# Variants of a minibinder against a HicB family antitoxin

The target was the toxin-antitoxin system HicB family antitoxin from Lentilactobacillus.

Target sequence: MMHHLLTISLINESGYIMGDTEKRFLLRLSQQLYEKLAAEATEKNKSVNAYIVSLLEDAEGDTNFEHRQFIGRAIAGKNIYVESGLVMVSGIYYRYLIDDNSHVDKRARYTVIEANGNILTLRKIKE

Starting binder sequence: PTDEEYNEDLREANRFFRFLQILAKKGSGEDRKAAEELMEEMFKEFRENFPKGERFSLVFEIHN

All structures and shifts in binding described here were computed, not measured.

## L23→W

Relative to the starting design, L23→W was predicted to strongly disfavor complex formation. The leucine, in the binder's first helix, had rested against target L37. With tryptophan, the complex could not be modelled reliably, possibly because the large ring did not fit. The starting design remained the current lead.

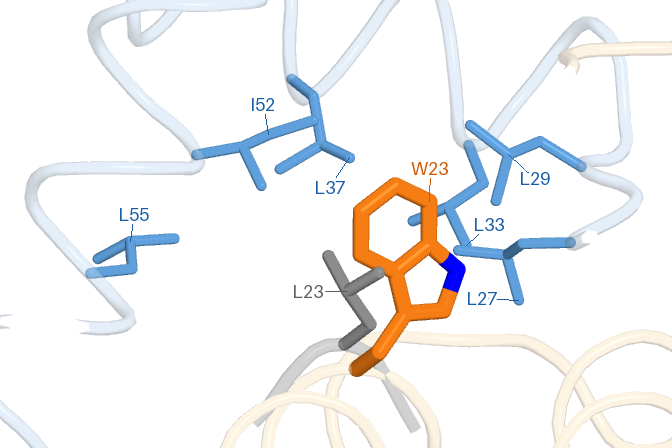
Binder L23→W, with the old side chain in gray, the new one in orange, and target residues including L33, L37 and L55 in blue. In every panel, a dashed line is a polar contact in that particular model; some don't hold up in repeat predictions, and the text doesn't count them.

## F46→V

When F46→V was applied, binding was predicted to strengthen. In the second helix, phenylalanine had lain against target L86 and Y93, whereas valine only grazed L86. Elsewhere, binder R15 gained a hydrogen bond to the backbone of target L56, and binder M42 and P51 reached target I8 and S84, respectively. The smaller side chain may have let the helices settle more favorably. This variant became the current lead.

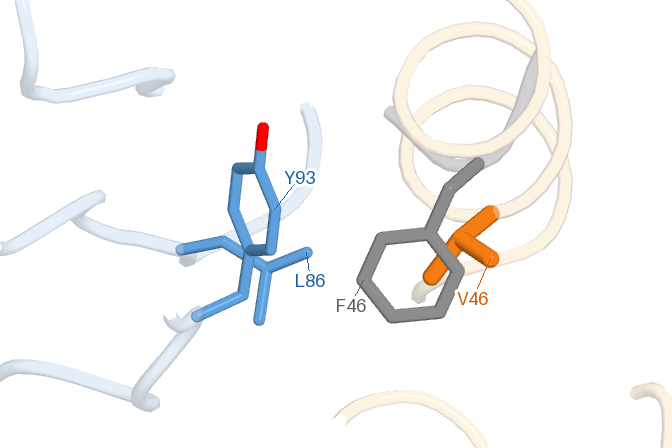
Binder F46→V beside target L86 and Y93.

## K26→L

With K26→L, the binder ended up with far worse predicted binding. This first-helix lysine had formed a salt bridge with target E40 and packed against target L37 and L55. Leucine kept only the backbone hydrogen bond to target K36, and the binder shifted on the target. The charge and reach of lysine probably helped hold the helix in place, and it was retained.

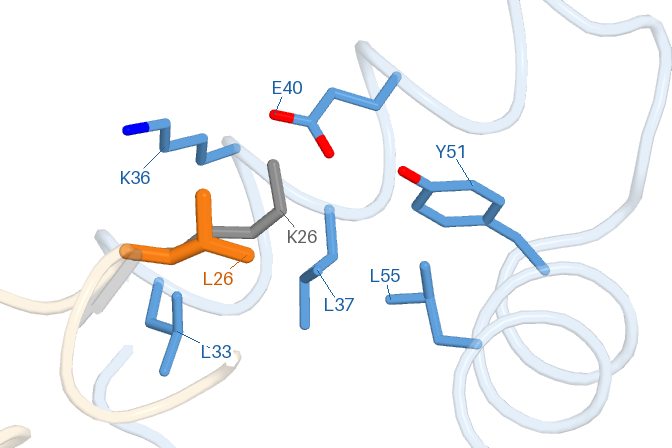
Binder K26→L with target K36, L37, E40 and L55.

## F19→Y and E41→L

Compared with the current lead, F19→Y with E41→L strongly disfavored the complex in the predictions. Binder F19, in the first helix, had sat among target L6, I52, L55 and L56, while binder E41, in the second, touched target F25. No dependable bound structure emerged. Burying a hydroxyl among nonpolar side chains may have been costly, but the effects of the two changes could not be separated. Neither was kept.

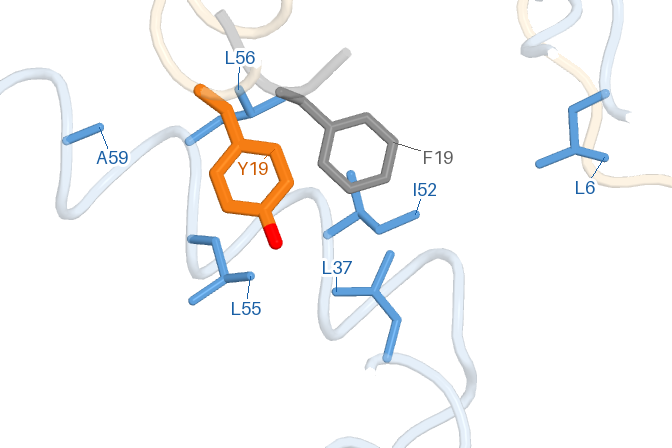
Binder F19→Y among target L6, I52, L55 and L56.

## V59→K

Once V59→K was introduced, the modelled association strengthened. Both residues made the same contacts from the binder's strand, pairing with the backbone of target S9 and leaning on target I11. (In the starting model, this position had paired with target F25 and L27 instead.) Binder Y6 now reached target R95, and binder F50 reached target L10 and N12. The local contacts did not explain the gain. The variant became the current lead, carrying V46 and K59.

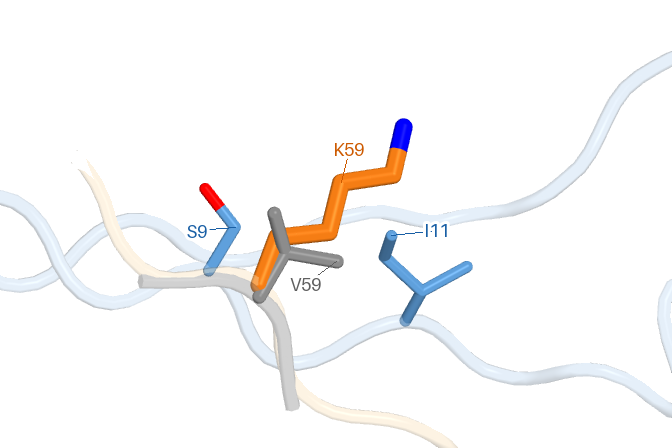
Binder V59→K next to target S9 and I11.

## L10→S and E45→W

The variant carrying L10→S and E45→W was predicted to bind far worse. In the first helix, leucine had covered target L86, Y93 and Y94, but serine merely brushed target R95, and binder N7 lost its hydrogen bonds to target R95 and N118. The second-helix tryptophan kept the contacts with target K23 and F25 and added target L10. Lost nonpolar packing at binder position 10 seemed the likelier cause, though it was not isolated. Both changes were dropped.

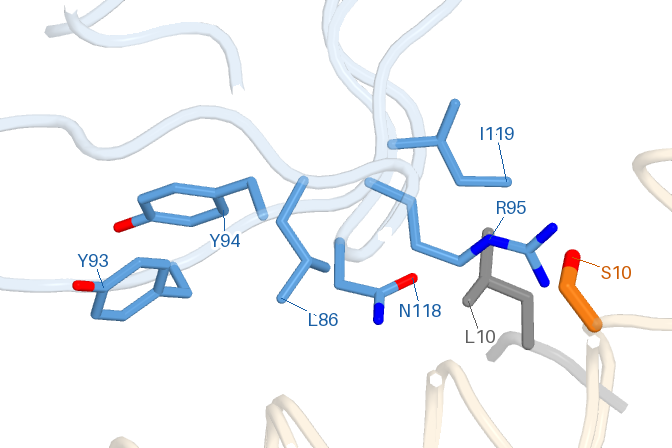
Binder L10→S with target L86, Y93, Y94 and R95.

## S57→I

Against the current lead, S57→I was computed to disfavor complex formation. This strand position still paired with the backbone of target I11 and touched target E13, but the hydrogen bond to E13 disappeared with the hydroxyl. A small polar side chain appeared to suit this acidic neighbor better than a branched hydrocarbon, and serine stayed.

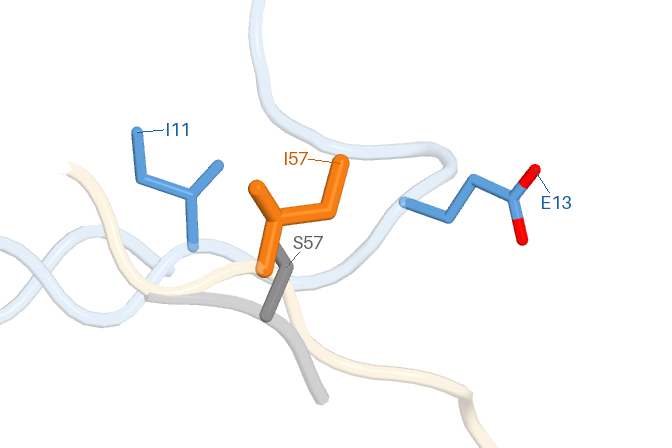
Binder S57→I alongside target I11 and E13.

## F16→L and M42→Y

When F16→L and M42→Y were applied together, predicted binding weakened sharply. Binder F16 in the first helix had contacted target I8 and L56, and binder M42 in the second had contacted target I8 and F25. The variant could not be placed on the target with confidence. Reshaping both side chains around target I8 may have spoiled a shared nonpolar surface, although neither change could be blamed individually. The current lead was unchanged.

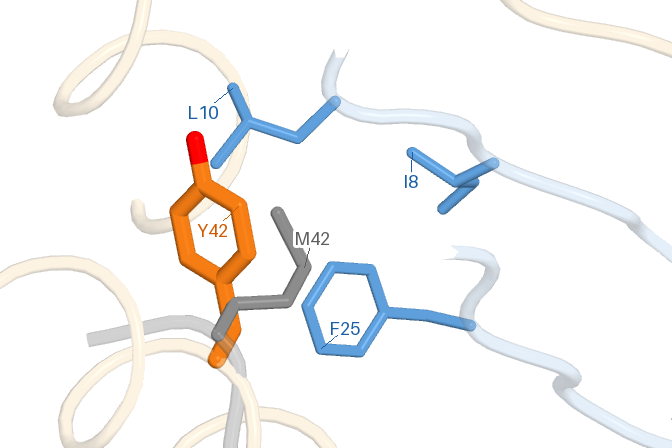
Binder M42→Y near target I8, L10 and F25.

## L23→V

As for L23→V, the binder ended up binding far worse in the predictions. Valine touched target L27 and L33 instead of L37, and nearby binder L20, I22 and K26 lost their respective packing against target I8, A59 and K36. Since both a larger and a smaller residue fared badly here, the site seemed to need the particular length and shape of leucine, which was kept.

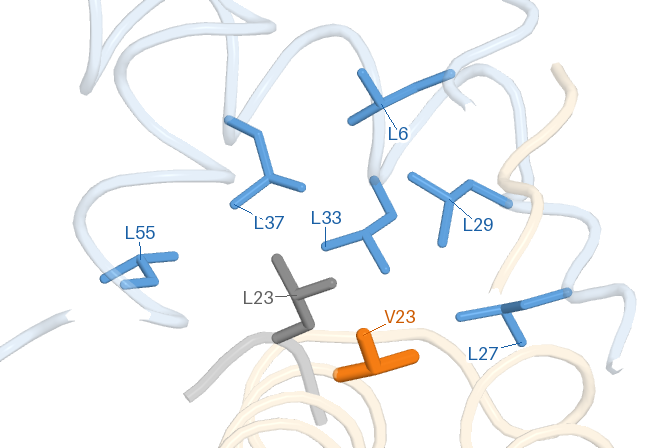
Binder L23→V with target L27, L33 and L37.

## I22→W

Relative to the current lead, I22→W was expected to disfavor the complex heavily. This first-helix position stayed against target L55 but exchanged target A59 for L37. Binder R18, L20 and K26 lost their packing against target A59, I8 and L55, respectively. The bulky ring may have displaced its neighbors along the helix, and it was not carried forward.

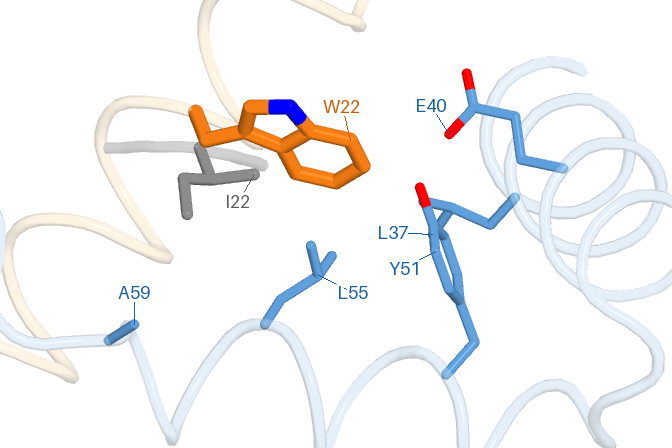
Binder I22→W among target L37, L55 and A59.

## R18→Y

With R18→Y in place, the interaction was predicted to weaken. The first-helix arginine had formed a salt bridge with target E66 and a hydrogen bond to the backbone of target E60. Tyrosine still touched target A59 and I92 and hydrogen-bonded to E66, but lost target E60 and G61. A neutral hydroxyl was probably an incomplete substitute for a positive charge in this acidic area. Arginine was retained.

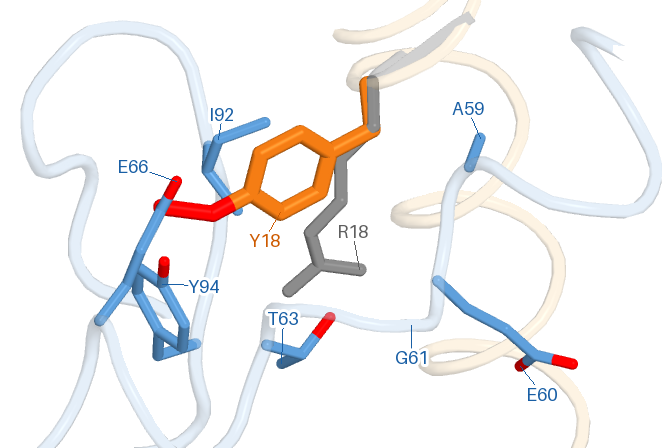
Binder R18→Y with target A59, E60, E66 and I92.

## Y6→L

After Y6→L, the binder was predicted to bind about as well as before. The tyrosine, early in the first helix, had rested on target R95, whereas leucine found no lasting partner. Binder F50 also moved from target L10 and N12 to target L86. The tyrosine contact apparently contributed little, and the current lead stood.

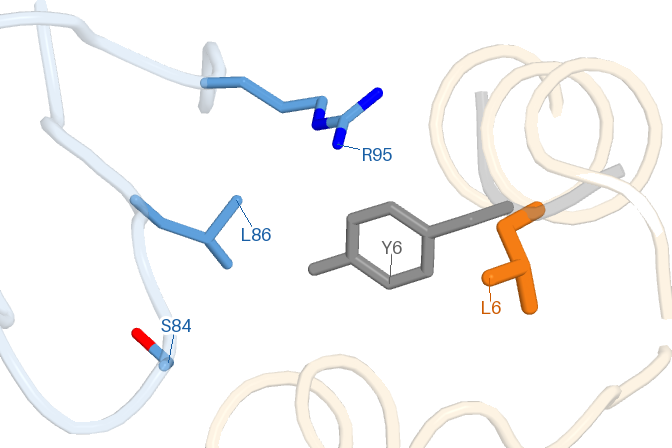
Binder Y6→L near target S84, L86 and R95.

## R55→I and N64→R

Set against the current lead, R55→I with N64→R was predicted to disfavor binding strongly. In the loop before the strand, isoleucine kept the backbone pairing with target E13 and added packing against it. At the C-terminus, arginine traded a hydrogen bond to target N49 for one to target Y34 and contact with target H4. Binder L20, K26 and L38 meanwhile lost packing against target I8, K36 and L26. These losses may have outweighed the new contacts, but which change caused them was unclear. Neither was adopted.

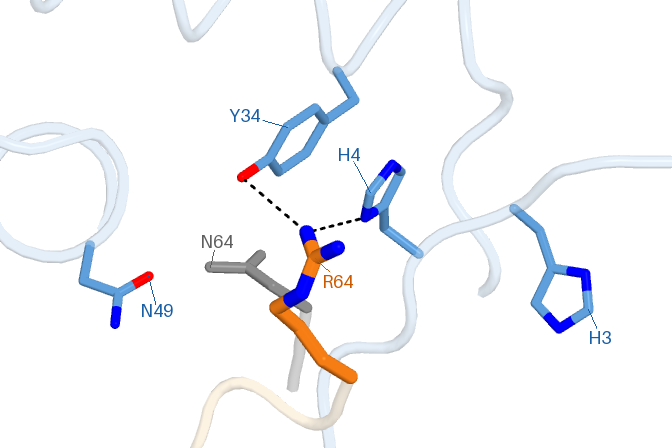
Binder N64→R with target H3, H4, Y34 and N49.

## F19→L

When F19→L was applied, computed binding weakened. Leucine still met target I52, L55 and L56 but no longer reached target L6, and binder I22 and K26 slipped off target A59 and L55. A preference for a large, wholly nonpolar ring would fit both this result and the earlier paired variant containing tyrosine. Phenylalanine stayed.

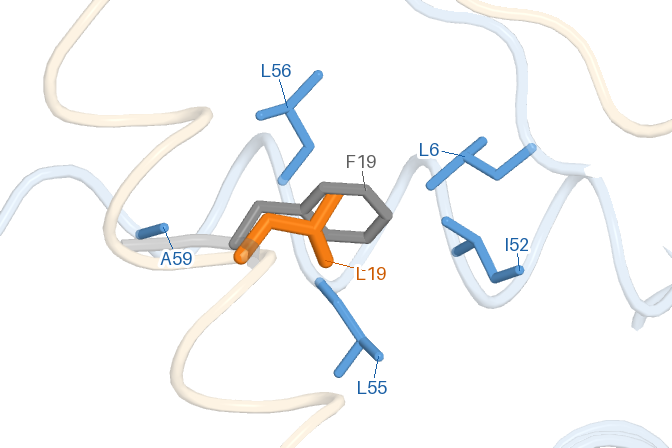
Binder F19→L beside target L6, I52, L55 and L56.

## K59→T and H63→Y

With K59→T and H63→Y, the binder came out worse in predicted affinity. Both strand positions kept their backbone pairing, with target S9 and L5 respectively. However, threonine no longer packed against target I11, and tyrosine lost the histidine's packing against target L5 and its hydrogen bond to target T7. Side chains thus seemed to matter beyond backbone pairing, although the share of each change was unknown. Both were set aside.

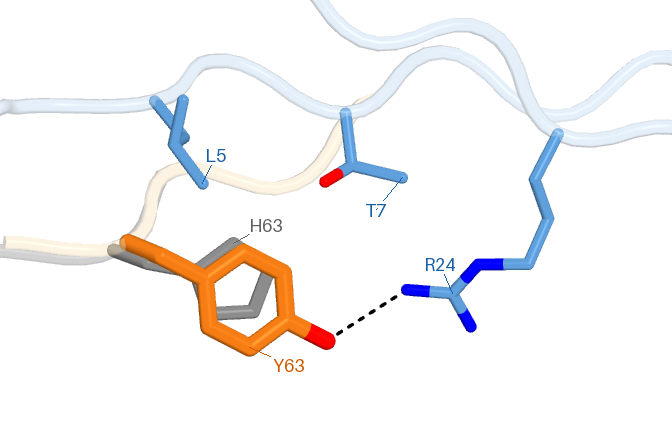
Binder H63→Y with target L5, T7 and R24.

## R15→K

Relative to the current lead, R15→K left predicted complex formation essentially unaffected. Lysine preserved the first helix's packing against target L56 and A59, but lacked the arginine's salt bridge with target E60 and its hydrogen bond to the L56 backbone. Those polar contacts may have added little net stability, as is common where water competes for them. The current lead kept arginine.

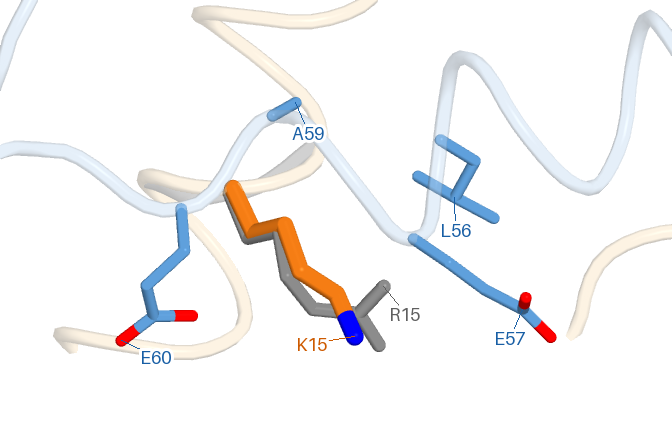
Binder R15→K next to target L56, A59 and E60.

## F43→M and P51→K

When F43→M and P51→K were applied to the second helix, binding was predicted to strengthen. Methionine stayed on target Y93 and exchanged target Y81 for M88 and G91. Lysine replaced the proline's contact with target S84 with a salt bridge to target E83. Between them, binder R47 gained hydrogen bonds to target S84 and Y93, while binder Y6 left target R95 and binder F50 left target L10 and N12. Flexible packing, the new charge pair or both may have helped. The changes were carried forward together.

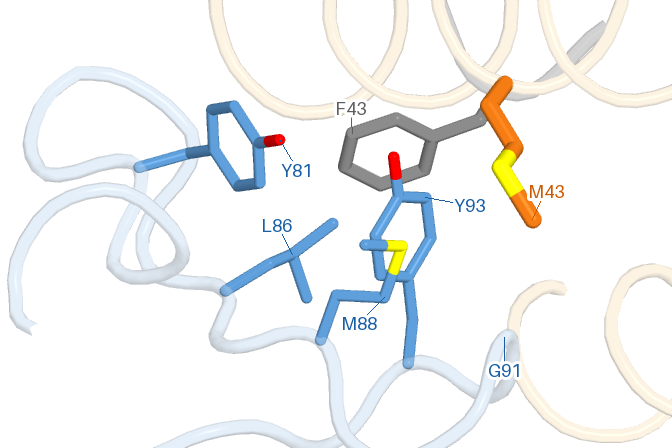
Binder F43→M among target Y81, M88, G91 and Y93.

## The design with F43→M, F46→V, P51→K and V59→K

The best design of the series combined these four changes. It was predicted to bind far better than the starting design, and its interface was modelled with confidence.

Final binder sequence: PTDEEYNEDLREANRFFRFLQILAKKGSGEDRKAAEELMEEMMKEVRENFKKGERFSLKFEIHN

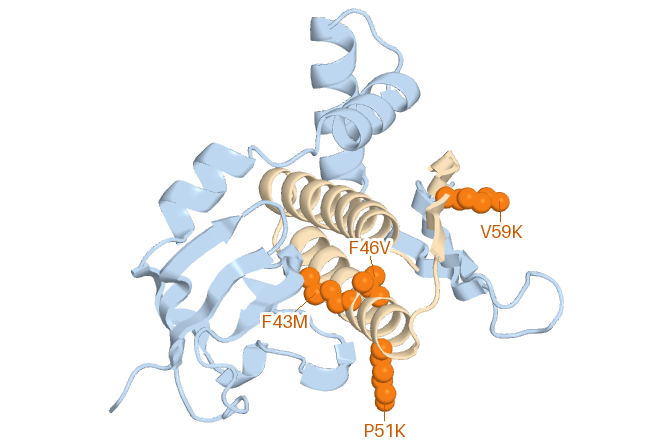
The whole final complex, with the target in pale blue, the binder in pale orange, and side chains that differ from the start as orange spheres.

## What the predictions favored

Along the first helix, the predictions favored closely fitted nonpolar side chains: phenylalanine at 19 against target L6, I52, L55 and L56, and leucine at 23 against target L37. Binder L10, F16 and M42 also supplied nonpolar packing, though they were varied only in pairs of changes. Long, positive side chains were preferred at 18 and 26, opposite target E66 and E40, whereas positions 6 and 15 tolerated the replacements tried.

In the second helix, the predictions favored a small nonpolar residue at 46 and, as a pair, methionine at 43 near target Y93 and lysine at 51 near target E83. The strand was best modelled along target L5 to E13, with serine at 57, lysine at 59 and, less certainly, histidine at 63 and asparagine at 64.

The predictions argued against tryptophan at 22 or 23, smaller residues at 19 or 23, loss of charge at 18 or 26, and a branched nonpolar residue at 57. New contacts alone were a poor guide, since several variants gained some, lost established packing and were predicted to bind worse.